The target is a pilus assembly protein N-terminal domain-containing protein from Rhodobacterales.

Target sequence: MRYIAHIGLSLCLSLPVGADQVQDNLMIPIIESEGSLVQLEHAASTVFVADPNIASLQVVSNKTVFVLAHMVGKTTLYALDENDDIILQKEIVVHKSLQHLQQQLREQSGS

Starting minibinder: SNYEKKKRKIISIFLEHFKEKAKNASEEELDRMLDKFLEQFSPESQAKYEAYRASALSEEQLKEIKKELKELIKQQ

All structures and binding changes described here come from computational prediction, not laboratory measurement.

## Round 1

The I13G/K36I/F41N variant, modelled with the target, is seemingly a far weaker binder than the starting design. No reliable pose emerges. Originally, binder I13 and F41 flank target F48, and K36 rests on target P52 and N53. Glycine and asparagine probably strip hydrophobic cover from F48.

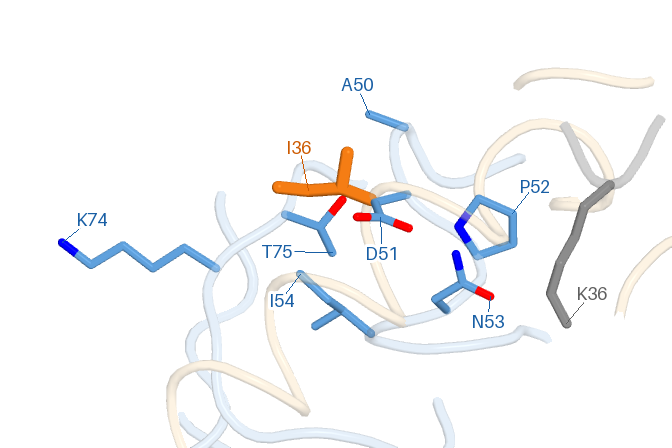
K36I near target P52 and N53, with the variant overlaid on the earlier pose (old side chain gray, new orange, target blue). The close-ups each come from a single predicted structure, whose polar contacts are dashed; some don't hold up in repeat predictions, and the text doesn't count them.

## Round 2

K5Q, F41Q and Y49W seem to diminish predicted affinity sharply, and the complex cannot be modelled with confidence. The mutations remove the charge that pairs with target D85, put a polar group against target F48, and enlarge the ring beside target S61. Any could contribute.

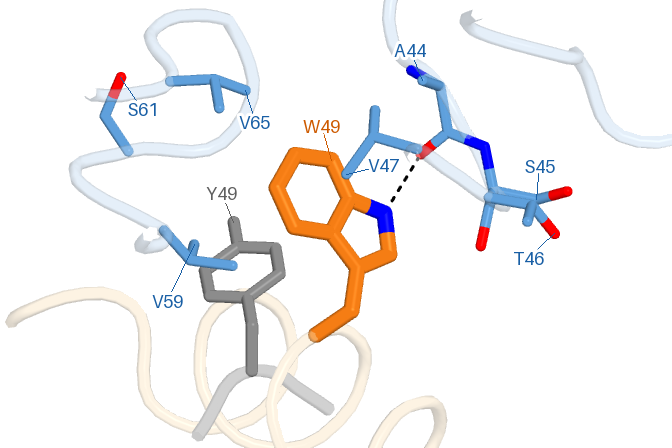
Y49W near target V59 and S61.

## Round 3

All told, the K6G/K36F/Y52S variant is predicted to bind much more weakly, with no dependable pose. Binder K6 normally hydrogen-bonds to target T46, while Y52, in helix 3, covers target A44 through V47, V59 and N62. Such small replacements probably leave both patches bare.

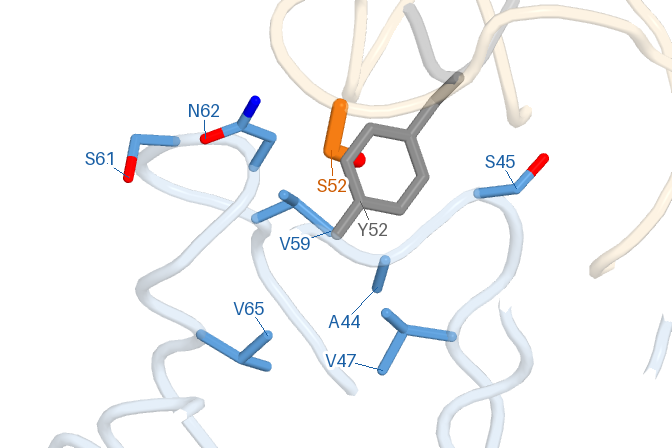
Y52S near target A44, V47 and V59.

## Round 4

Modelled with the target, the S1Q/Q40E/S55R variant appears far weaker, and its placement is uncertain. Binder Q40 originally hydrogen-bonds to the target V49 backbone, and S55 to target S45 and T46. Glutamate lacks the amide's hydrogen-bond donor, and arginine may be too large for the serine's site.

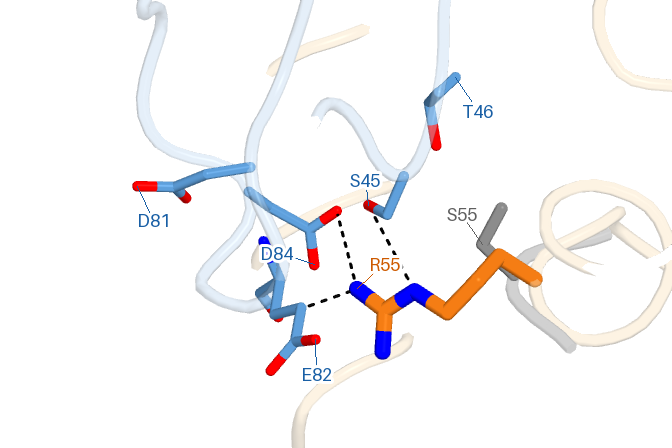
S55R near target S45, T46 and D84.

## Round 5

K36Y and Q46V greatly diminish predicted affinity, so the starting design remains the running best. Binder K36 lies against target P52 and N53, whereas Q46, in a loop, only grazes target V47. Without a trustworthy new pose, the cause stays unclear.

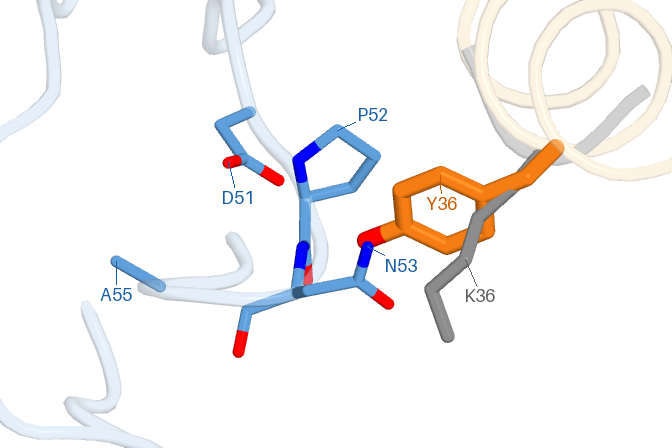
K36Y near target P52 and N53, with the variant overlaid on the earlier pose.

## Round 6

The Y3F/F18N/S45Y variant is predicted to bind more strongly and becomes the running best. In helix 1, N18 trades packing on target A50 and D51 for a hydrogen bond to the A50 backbone, and binder K21 gains a salt bridge to D51. Y45 reaches from a loop to hydrogen-bond with the target L57 backbone, while F3 makes no lasting contact. The added polar pairings plausibly explain the gain.

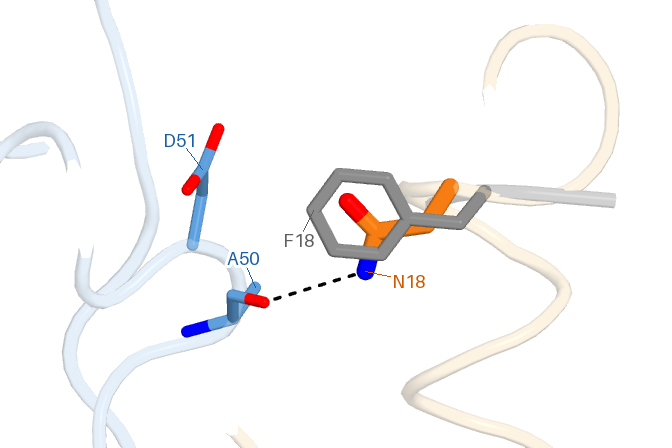
F18N beside target A50 and D51.

## Round 7

The modelled I13F/Q40Y/F41W variant is seemingly a much weaker binder. All three rings touch target F48, and F13 extends to target L80 and I86. However, Y40 gives up the hydrogen bond to the target V49 backbone, and binder K5 loses target N83, D84 and D85. The extra bulk may displace helix 1.

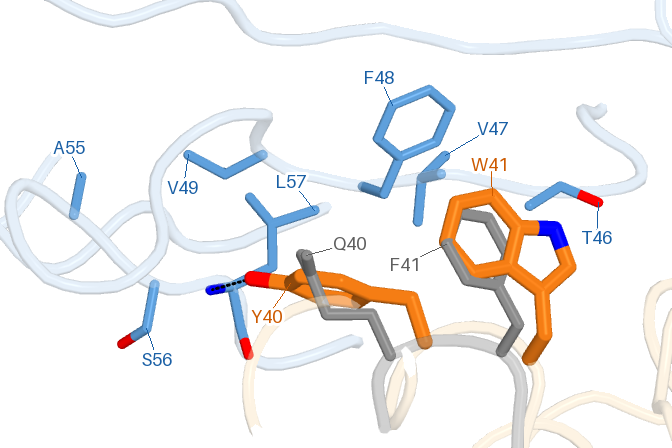
Q40Y and F41W near target T46, F48 and L57.

## Round 8

K5N, I13L and K21Y are predicted to diminish affinity. L13 preserves packing on target F48 and Y78, but N5 and Y21 make no stable contact. Losing the salt bridges to target D85 and D51 is the likelier cause.

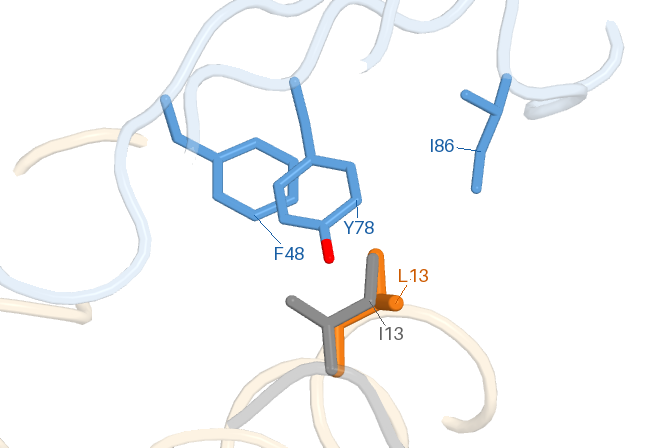
I13L beside target F48, Y78 and I86.

## Round 9

Overall, the K5H/N18M/Y49Q variant is expected to bind more weakly. H5 still touches target N83 and D84, but, being mostly uncharged, forms no salt bridge to D85. M18 replaces the hydrogen bond to target A50 with packing, and Q49 keeps target V59 but loses V60. Each loss may matter.

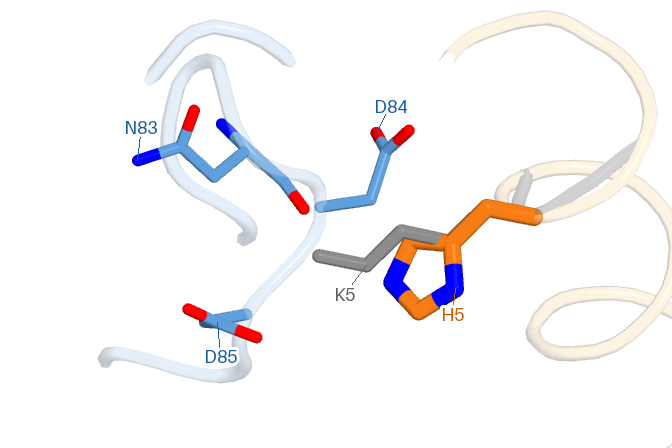
K5H beside target N83, D84 and D85.

## Round 10

In the modelled complex, the K6Y/K9M/Y49F variant appears far weaker. Y6 retains the hydrogen bond to target T46, but positions 6 and 9 lose their salt bridges to target D84 and D85, and binder K5 slips off N83 and D84. F49 shifts from target V59 and V60 to L57 and Q58. Neutralizing two lysines probably suits the acidic loop poorly.

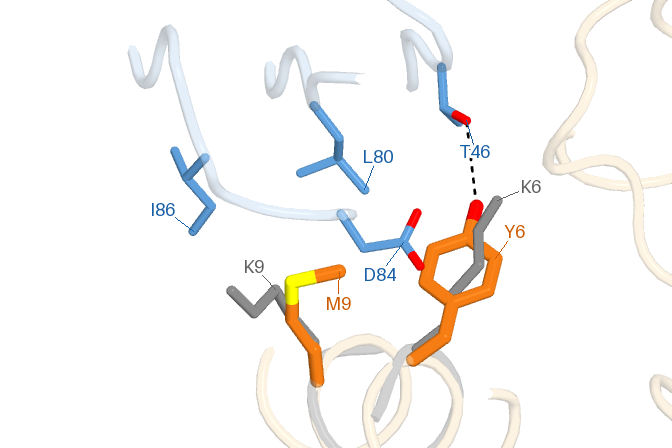
K9M and K6Y near target T46, L80 and D84, with the old binder overlaid on the new pose.

## Round 11

K21R and Y52F enhance predicted affinity, and both are carried forward. R21 maintains the salt bridge to target D51, while F52 keeps the tyrosine's packing and adds target N62. The hydroxyl appears dispensable, though contacts this similar do not show which mutation helps.

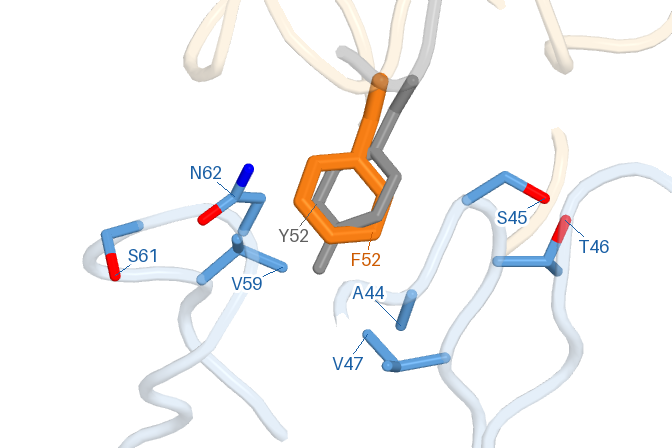
Y52F near target A44, V47, V59 and N62.

## Round 12

The F41L/K48E/Q75S variant is predicted to bind about as well as the running best and is not retained. L41 loses target T46 but keeps F48, which binder I10 now also touches, perhaps compensating. E48 only brushes target V59, and S75 has no stable contact. Binder K9 loses target L80, and S55 its hydrogen bond to the target S45 backbone.

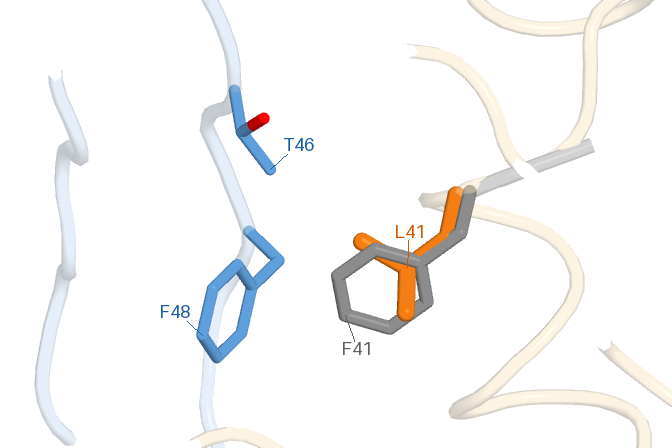
F41L beside target T46 and F48.

## Round 13

The modelled K48E/A54G/E59D variant is seemingly a stronger binder and becomes the running best. These positions, in a loop, helix 3 and helix 4 respectively, make no persistent target contact before or after. Contacts do not explain the gain.

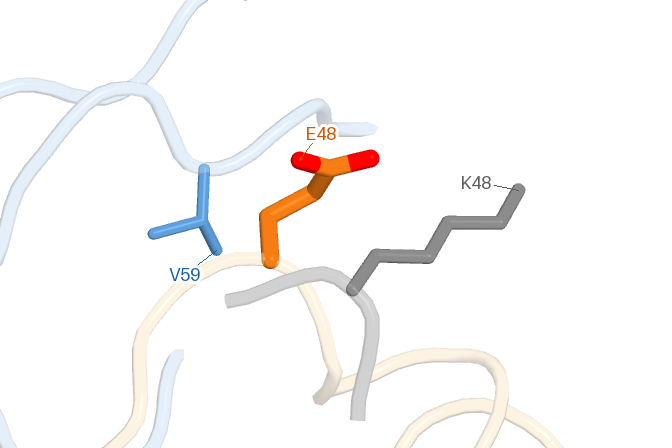
K48E with target V59.

## Round 14

K9N, K36W and F41H are expected to diminish affinity. N9 exchanges packing on target L80 and I86 for a hydrogen bond to the D84 backbone, and W36 touches target N53 as well as P52. H41 keeps only target F48, as leucine did without evident cost, so its polarity may matter more than losing T46.

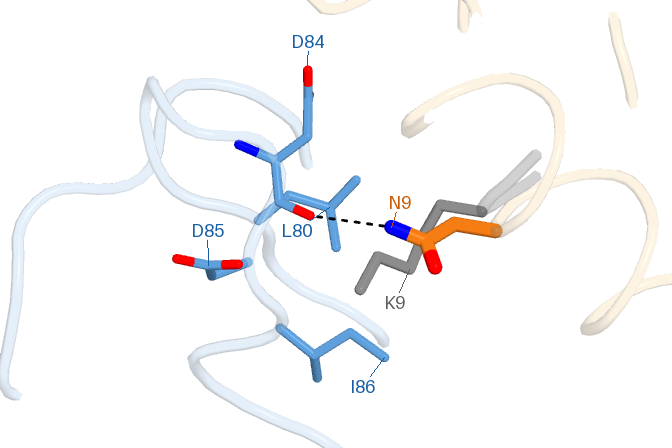
K9N near target L80, D84 and I86.

## Round 15

Taken together, R8E, K19L and Q46G give stronger predicted binding and are carried forward. E8 and L19, in helix 1, do not engage the target, and G46 only skims target V59. Elsewhere, binder Y45 gains packing on target L57, and S55 a hydrogen bond to target S45. Glycine may let the loop settle closer, though its effect is not isolated.

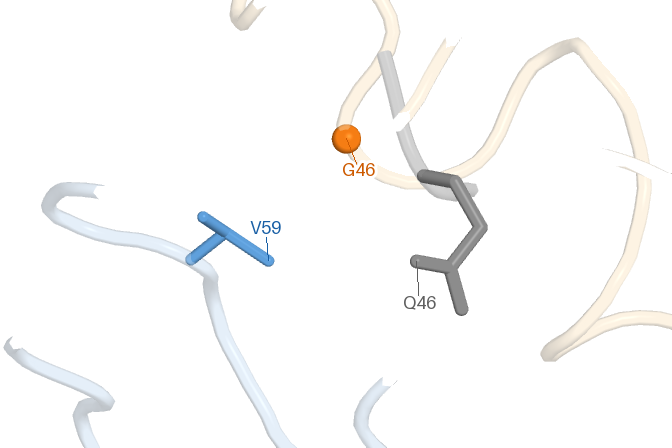
Q46G with target V59, with the old binder overlaid on the new pose.

## Round 16

The L19N/K36R/Y45Q variant is seemingly no different as a binder in the model and is set aside. R36, in helix 2, keeps its packing and adds a hydrogen bond to target N53. Q45 nearly loses touch with target L57, and N19 makes no lasting contact. Gain and loss may cancel.

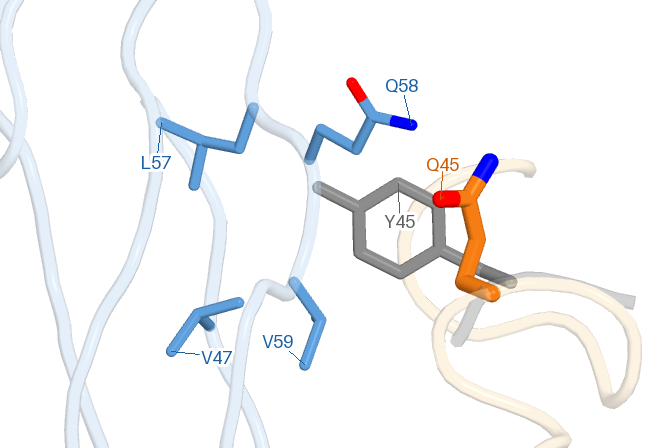
Y45Q near target L57, Q58 and V59.

## Round 17

K9Q and S12N leave predicted affinity roughly intact and are not adopted. Q9 keeps the hydrogen bond to the target D84 backbone and packs on D84 instead of L80 and I86, while N12 does not engage the target. Charge at position 9 therefore seems optional.

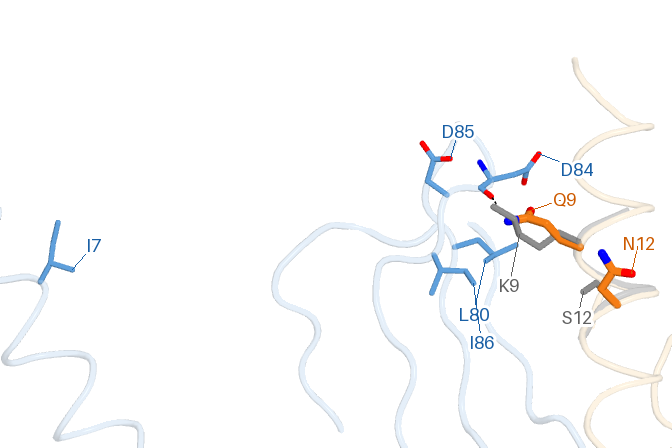
K9Q and S12N near target L80, D84 and I86.

## Round 18

All told, the K5S/K36S/Q40I variant is predicted to bind far more weakly. S5 hydrogen-bonds to target D84 but loses the D85 salt bridge, and S36 scarcely reaches target P52 and N53. I40 packs on target V47, F48 and L57 but cannot hydrogen-bond to the V49 backbone through its side chain. Binder Y45 and F52 also shed packing, and new contacts from binder S1, K6 and A51 apparently do not compensate.

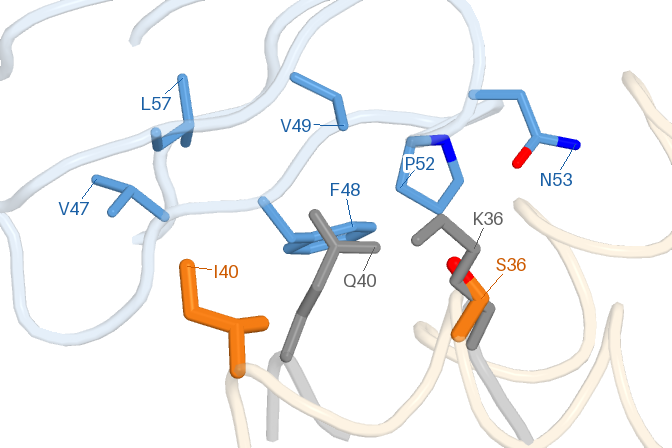
Q40I and K36S near target F48, V49, P52 and N53.

## The final design

The round 15 design is the best overall, with a confidently modelled interface and far stronger predicted binding than the start. It carries Y3F, R8E, F18N, K19L, K21R, S45Y, Q46G, K48E, Y52F, A54G and E59D.

Final sequence: SNFEKKKEKIISIFLEHNLERAKNASEEELDRMLDKFLEQFSPEYGAEYEAFRGSALSDEQLKEIKKELKELIKQQ

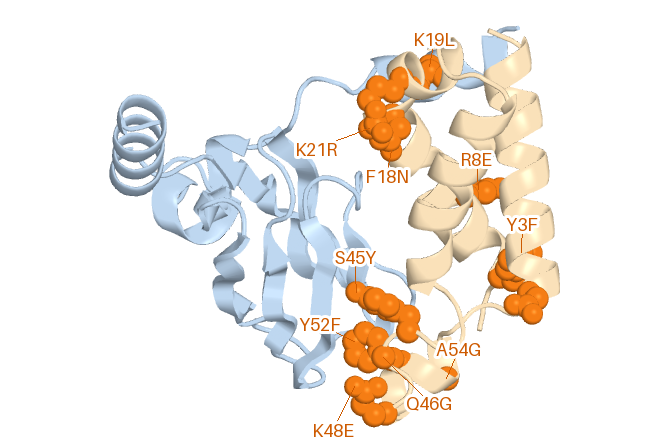
The final complex, with the target pale blue, the binder pale orange and the mutated side chains as orange spheres.

## What the predictions favor

Because mutations come in groups, these preferences are inferences. The predictions favor hydrophobic cover of target F48 by binder I13, F37 and F41, with leucine tolerated at 41, and a ring at 52 over target A44 through V47 and V59. Binder H17 hydrogen-bonds to target Y78, and Y49 covers target V59 through S61.

Around this core, they favor lysines at 5 and 6 for target D85 and D84, and arginine or lysine at 21 for target D51. Lysine or arginine suits position 36, and lysine or glutamine position 9. Binder N18, Q40 and Y45 supply hydrogen bonds to the target backbone at A50, V49 and L57, although Y45 appears replaceable, and a small serine at 55 fits against target S45.

Changes to avoid are removing the charge at 5 or 6, replacing Q40, putting polar residues at 41, shrinking 13 or 52 drastically, and crowding target F48 with several larger rings.